A helical minibinder against a MerR-type protein

The target is a protein from Bacillales with a MerR-type helix-turn-helix domain, a fold known from bacterial transcription regulators. Its site is mostly helical, mixing nonpolar side chains with polar and charged ones.

Target sequence: MFKIGDFSMLSKVPVKTLRYYDQIDLLKPKQIDQDSGYRYYSAEQLLEVNRIFFLYKELGFTLKQMGQLLREDISVEQIQGMFLLKESEIQQLIEKEQQKLARIKERMHLIKREGCVEKNKRSSSNRLKKQTHHVFSIPWNC

Starting binder, 64 residues: MTLREAYRKIERIKRILARAEEAGASVETIARTLERQQNLYTDEERDAILIASTFSSLKRFLGQ

Folding the sequences together gives this model.
Amino acid sequence: MFKIGDFSMLSKVPVKTLRYYDQIDLLKPKQIDQDSGYRYYSAEQLLEVNRIFFLYKELGFTLKQMGQLLREDISVEQIQGMFLLKESEIQQLIEKEQQKLARIKERMHLIKREGCVEKNKRSSSNRLKKQTHHVFSIPWNC
Amino acid sequence: MTLREAYRKIERIKRILARAEEAGASVETIARTLERQQNLYTDEERDAILIASTFSSLKRFLGQ
Repeated sequence: MFKIGDFSMLSKVPVKTLRYYDQIDLLKPKQIDQDSGYRYYSAEQLLEVNRIFFLYKELGFTLKQMGQLLREDISVEQIQGMFLLKESEIQQLIEKEQQKLARIKERMHLIKREGCVEKNKRSSSNRLKKQTHHVFSIPWNC
Repeated sequence: MTLREAYRKIERIKRILARAEEAGASVETIARTLERQQNLYTDEERDAILIASTFSSLKRFLGQ
């Protein structure tokens, strides 16, 4: 059994966060010493911390959703349902980001078109430099 | 890695950590033991191990 300070070092989770996990029943200490009141954690609970990071940080489940997923009485069908809902949520975020990308591309085309108009107005008296022909100046249809 | 293989691996890791703790292993020894176990696997394999270990219904199905 490890005191909360040692477990914090082992798990790389701050002591304050471990106390919060206990408060919301996400990760409870294995034992509380009646004499000292200190929280004690087991080595196996390091694997539970990894599980929490995976669900929260990698998959984006909320703390409420993790509480539901980690219930002992949750069914396989309920787990599948929660993952399908998360998939749908992520798909909607992808579509929103794709719309943002499309707006950025439209803005780039407007800037490119303005650059072509200004360049055409100036080309009657100037030569363009070679550098406009390389990397990011490679030709648009203008 | 199959989920059944992942389940067997997480159960082995649990036993290794529990035995070390029962033997009075230091904080440093436990940390080193866990790190060694995690380094045996790719990120994808560790994800499969975490999925297999996370859900009680899945654990009952895979462990029985």

Structures and outcomes here are computed, not measured, and real binding may differ. Each variant is built on and compared with the template, the best design so far. Edited residues belong to the binder, and those they touch belong to the target.

In Q38E+F55A+S57T, the edits replace Gln38, which grazes Asn50; Phe55, which rests against Leu69, Ile79 and Phe83; and Ser57, which touches Ser75 and hydrogen-bonds to the Ile74 backbone. Assuming the binder acquires all three, the complex is predicted to be far less stable. No reliable pose emerges. Losing the aromatic ring is a plausible cause, though not an isolated one.

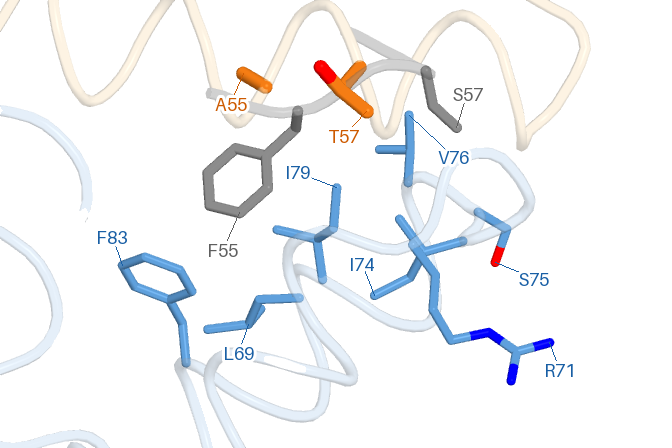
S57T and F55A laid onto the earlier pose near target Leu69, Ile74, Ile79 and Phe83, with old side chains gray, new ones orange and target residues blue. Dashes in these pictures mark polar contacts in a single prediction; the text counts only contacts that most of the models share.

D43E lengthens Asp43, which has no lasting target contact. Once it is in place, the binder is expected to bind about as before. Glutamate keeps the charge and also finds no partner.

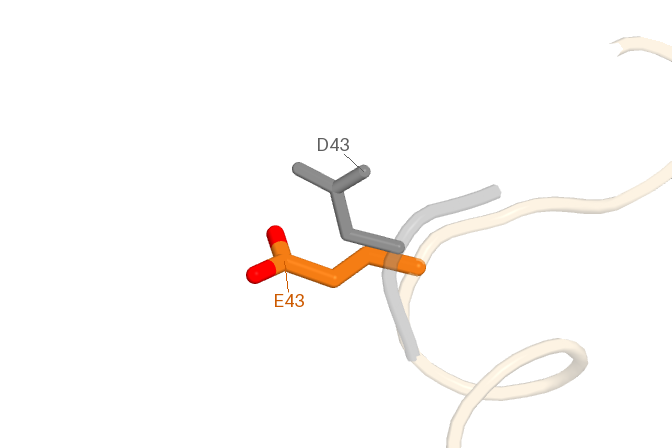
D43E, with no target residue close enough to draw.

I30N+L50D+L58M alters Ile30, which lies against Phe2 and Ala43; Leu50, against Asn50 and Phe54; and Leu58, just brushing Val76. In this variant, the predicted association is far weaker than in the template. The binder cannot be placed with confidence. Polar groups at two packing positions are probably costly to bury, although the edits are not separated.

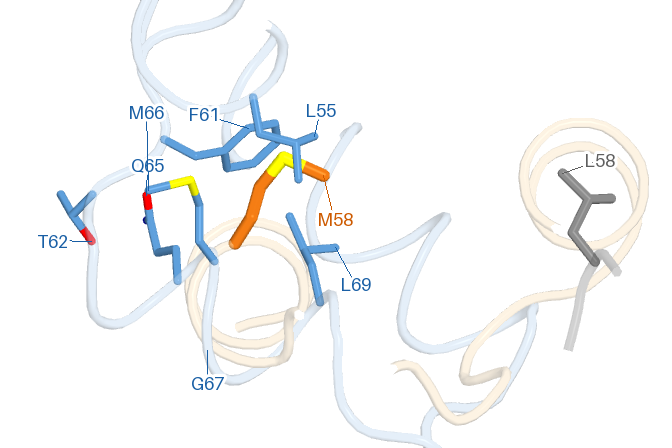
L58M laid onto the earlier pose, near target Leu55, Met66 and Leu69.

I16T replaces Ile16, which makes no steady contact. With this edit, the modelled complex is about as stable as before. Threonine likewise stays clear of the target.

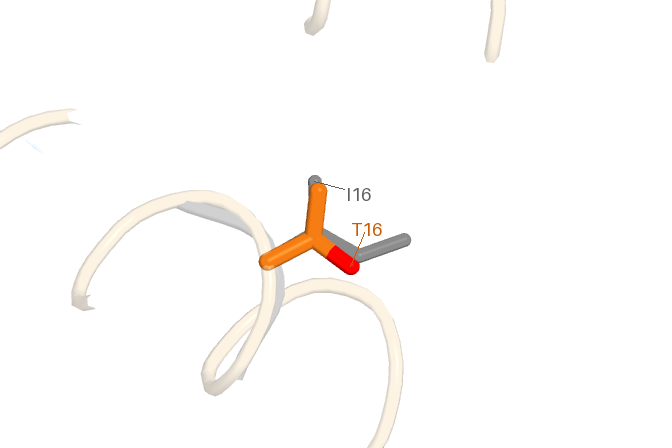
I16T, with no target residue in drawing range.

L34W enlarges Leu34, which touches Leu46 in the middle of the site. Once it carries tryptophan, the binder is predicted to bind far more tightly, and this becomes the template. The indole spans Leu46, Leu47 and Asn50, and binder Gln38 gains a hydrogen bond to Asn50. Some first-helix contacts lapse, but the broad ring probably covers surface that leucine left open.

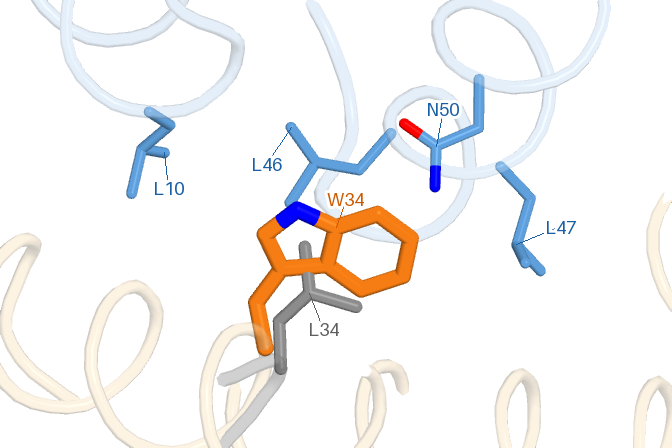
L34W with target Leu10, Leu46, Leu47 and Asn50.

T54L changes Thr54, which sits against Arg51 and Leu55. In this variant, the computed association is stronger, and the edit is carried forward. Leucine keeps both neighbours and reaches Phe83, suggesting that a longer nonpolar side chain fits better. Binder Arg46 also gains a salt bridge to Glu58, while binder Phe55 loses Leu69 and Phe83.

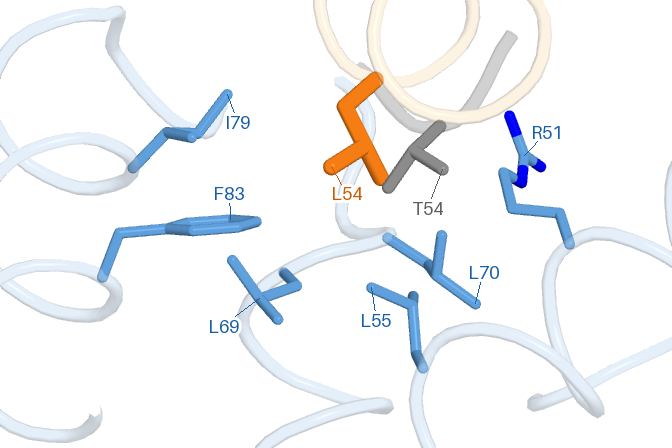
T54L with target Arg51, Leu55 and Phe83.

F61L replaces Phe61, which has no steady contact in this template. Assuming this edit, predicted stability is essentially unchanged. Leucine engages nothing either.

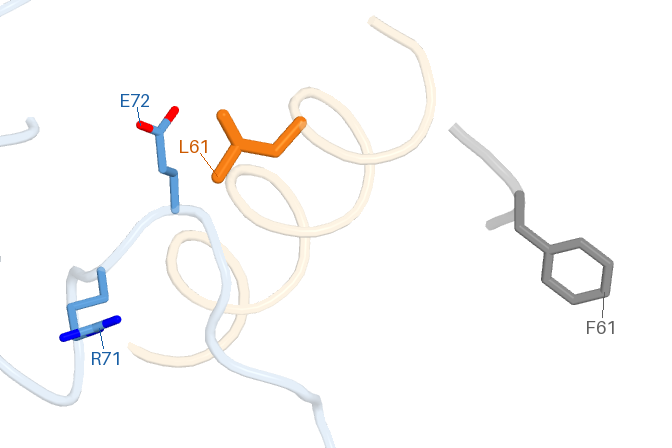
F61L near target Arg71 and Glu72, the old binder laid onto the new pose.

A18M+I30Y+L54Q alters Ala18, which grazes Glu44; Ile30, against Phe2 and Leu10; and Leu54, against Arg51, Leu55 and Phe83. Once these are made, the binder is expected to bind far more loosely. Met18 finds no partner, Tyr30 trades Leu10 for Ala43, and Gln54 leaves Leu55 and Phe83, hydrogen-bonding to Tyr56 and the Leu69 backbone. The new bonds may not repay the lost packing, but no single edit can be blamed.

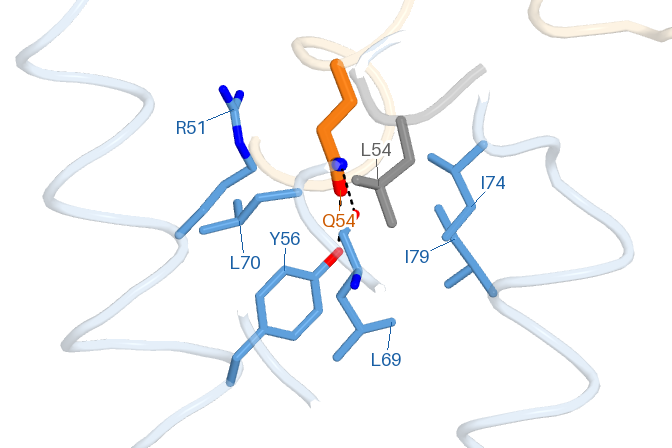
L54Q near target Arg51, Tyr56 and Leu69, the old binder laid onto the new pose.

A31G trims Ala31, which only skims Leu10. In this variant, the modelled association is about as strong as in the template. Glycine skims the same residue, so the methyl group seems dispensable.

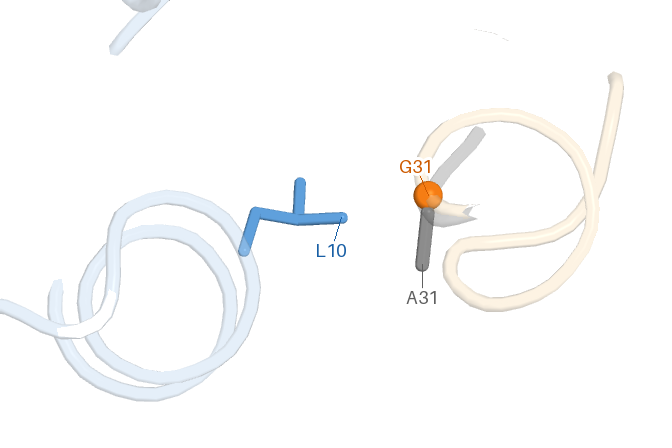
A31G with target Leu10.

I13R replaces Ile13, which leans on Leu47. Assuming the binder takes on this charge, the complex is predicted to be less stable. Arginine still touches Leu47, so contacts alone do not explain the result; a charged group may suit that greasy neighbour poorly.

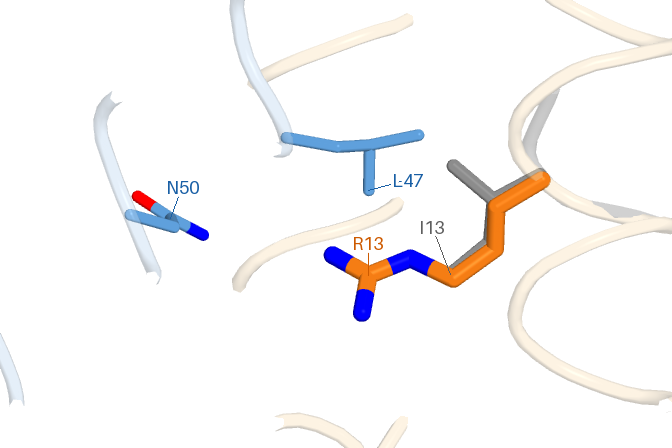
I13R with target Leu47 and Asn50.

I51T changes Ile51, which lies against Phe54. Once it is in place, the binder is expected to bind much as before. Threonine only brushes the ring, suggesting that this contact contributes little.

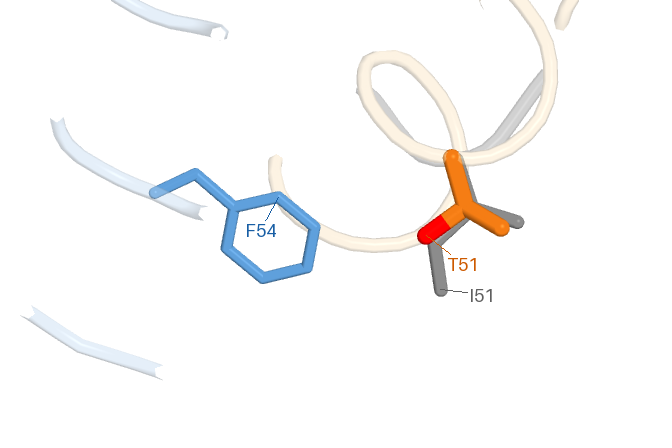
I51T with target Phe54.

I10A+E44A+D47E alters Ile10, which grazes Leu47; binder Glu44, without steady contact; and Asp47, which touches Phe54 near the like-charged Glu58. In this variant, the predicted association is stronger, and all three edits enter the template. The new residues have the same contacts as the old. Elsewhere, binder Glu21 gains Ser42 and Ala43 and binder Leu50 gains Leu47, while the Arg46 salt bridge and the Leu54 contact with Phe83 lapse. Alanine and glutamate favor helices and may steady the binder, but the cause is unresolved.

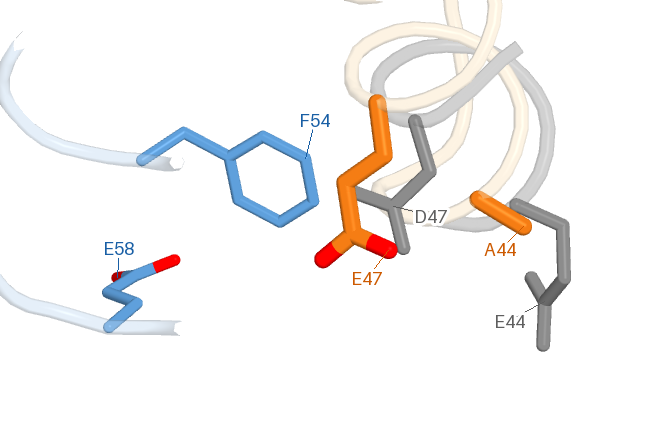
D47E and E44A with target Phe54 and Glu58.

V27P+I51F+L54K replaces Val27, against Phe2, Asp6 and Leu10; Ile51, against Phe54 and Phe83; and Leu54, against Arg51 and Leu55. With these edits, the computed complex is far less stable. Pro27 loses Leu10, Phe51 loses Phe54, and Lys54 leaves Leu55 to hydrogen-bond to the Leu70 backbone. Lysine beside target Arg51 may be unfavorable, as may the lost packing.

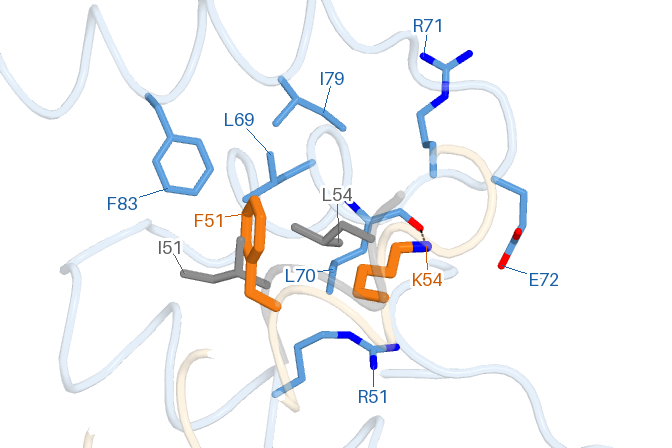
L54K and I51F with target Arg51, Leu70 and Phe83.

R46Y changes Arg46, now without a steady partner. Once tyrosine is present, the binder is predicted to bind about as before. The ring meets Leu47 and hydrogen-bonds to Asn50, while binder Glu21 loses Phe2. Added contacts need not bring a net gain.

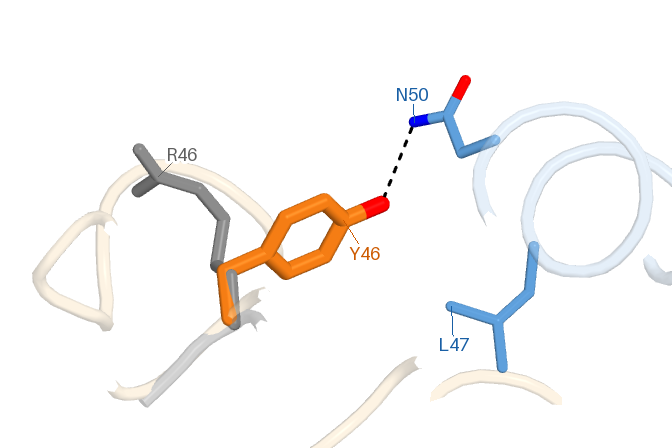
R46Y with target Leu47 and Asn50.

L54V shortens Leu54, which touches Arg51 and Leu55. In this variant, the expected association is weaker than in the template. Valine trades Leu55 for Ile79, and binder Ile51 loses Phe83. Like the original threonine, valine is short and branches near the backbone, so it probably fits less well than leucine.

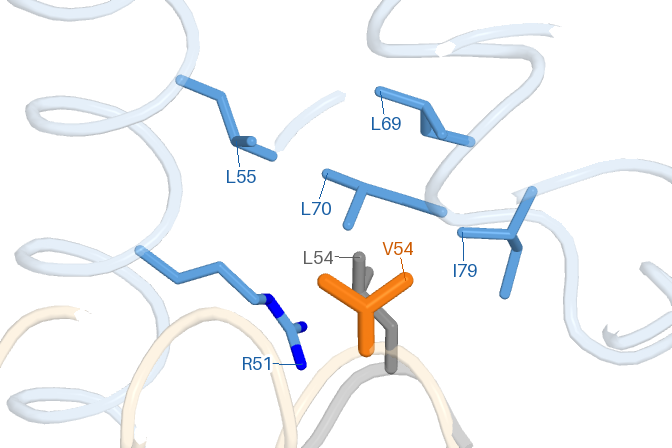
L54V with target Arg51, Leu55 and Ile79.

S57D replaces Ser57, which now just brushes Glu72. Assuming this edit, the modelled complex is about as stable as before. Aspartate only skims Ser75 and Val76, probably leaving its charge in water.

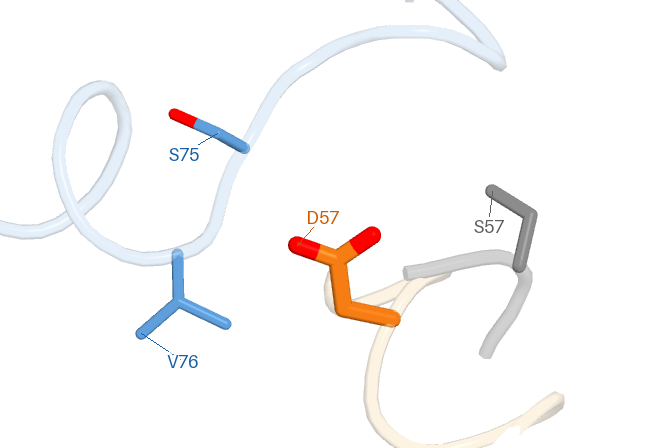
S57D near target Ser75 and Val76, the old binder laid onto the new pose.

E21M+E47L+L50V alters Glu21, which touches Phe2, Ser42 and Ala43 and hydrogen-bonds to the Met1 and Ala43 backbones; Glu47, on Phe54 near Glu58; and Leu50, against Leu47, Asn50, Arg51 and Phe54. Once these are made, the binder is predicted to bind far more loosely. Met21 loses the hydrogen bonds, and Val50 exchanges Leu47 and Phe54 for Leu55. These losses plausibly outweigh any relief from binder Leu47, which removes a like charge and reaches Leu59.

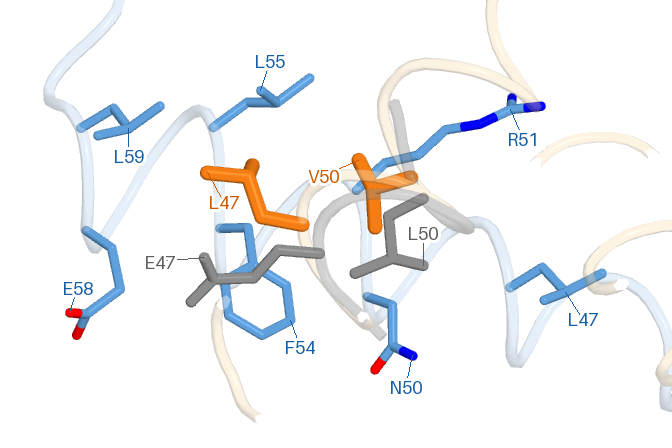
L50V and E47L with target Leu47, Asn50, Arg51, Phe54 and Glu58.

F61L recurs on the current template, where Phe61 still lacks steady contact. In this variant, the computed association roughly matches the template's. Leucine again finds no partner.

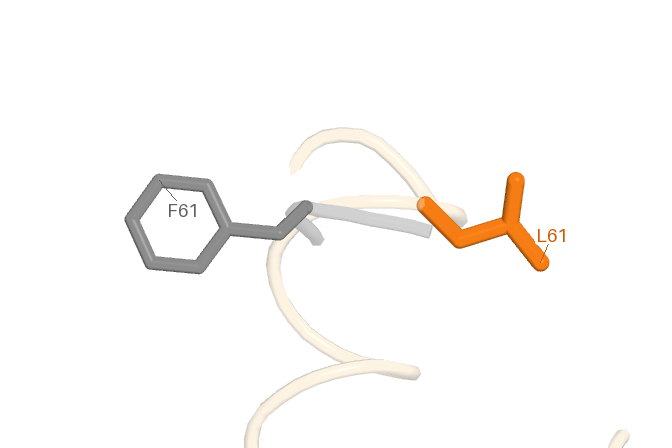
F61L, the old binder laid onto the new pose, with no target residue near enough to draw.

L17A+I30K+F55R replaces Leu17, against Ala43; Ile30, against Phe2, Leu10 and Ala43; and Phe55, against Val76 and Ile79. Assuming the binder acquires these edits, the complex is predicted to be far less stable. Ala17 touches Ala43 and Glu44, but Lys30 keeps only Phe2 and Arg55 has no steady partner. Charges facing two nonpolar patches are a likely, though unseparated, cause.

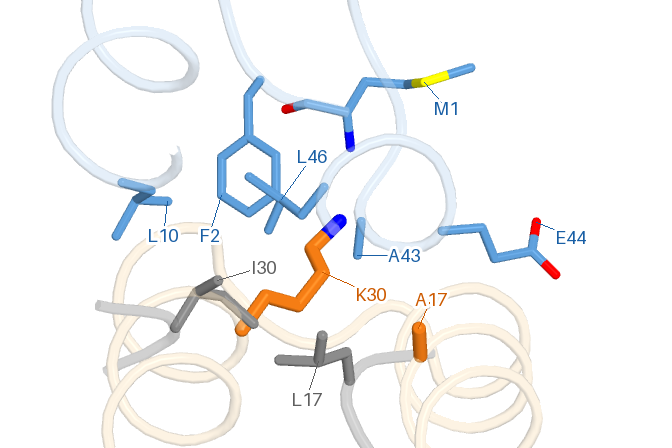
I30K and L17A with target Phe2, Leu10, Ala43 and Glu44.

The best design overall carries I10A+L34W+E44A+D47E+T54L. Its interface is modelled with confidence, and it is predicted to bind far better than the starting binder.

Final binder: MTLREAYRKAERIKRILARAEEAGASVETIARTWERQQNLYTDAEREAILIASLFSSLKRFLGQ

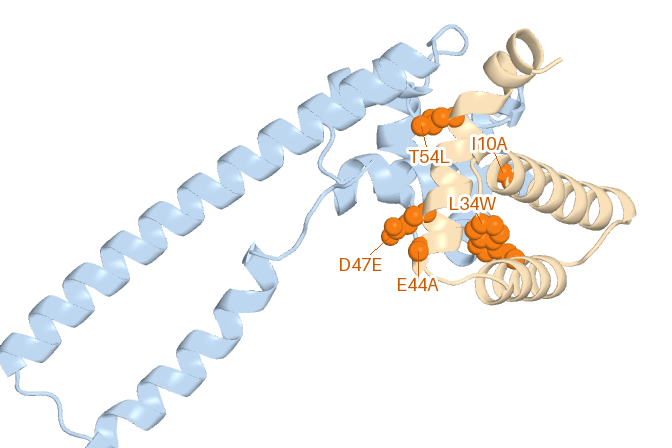
The final complex, target pale blue and binder pale orange, with side chains that differ from the start as orange spheres.

The predictions favor, most clearly, a broad aromatic side chain at binder position 34, covering target Leu46, Leu47 and Asn50, and leucine rather than threonine or valine at 54, beside target Arg51 and Leu55. They also favor keeping the binder's nonpolar Val27 and Ile30 by target Phe2 and Leu10, Leu50 by target Phe54, and Phe55 by target Val76 and Ile79, along with the hydrogen bonds from binder Glu21 to the target backbone. That support is less direct, since those positions change only in combination.

The predictions disfavor arginine at binder position 13 and variants that put polar or charged groups at 30, 50, 54 or 55. The single edits tried at 16, 31, 43, 46, 51, 57 and 61 make little predicted difference.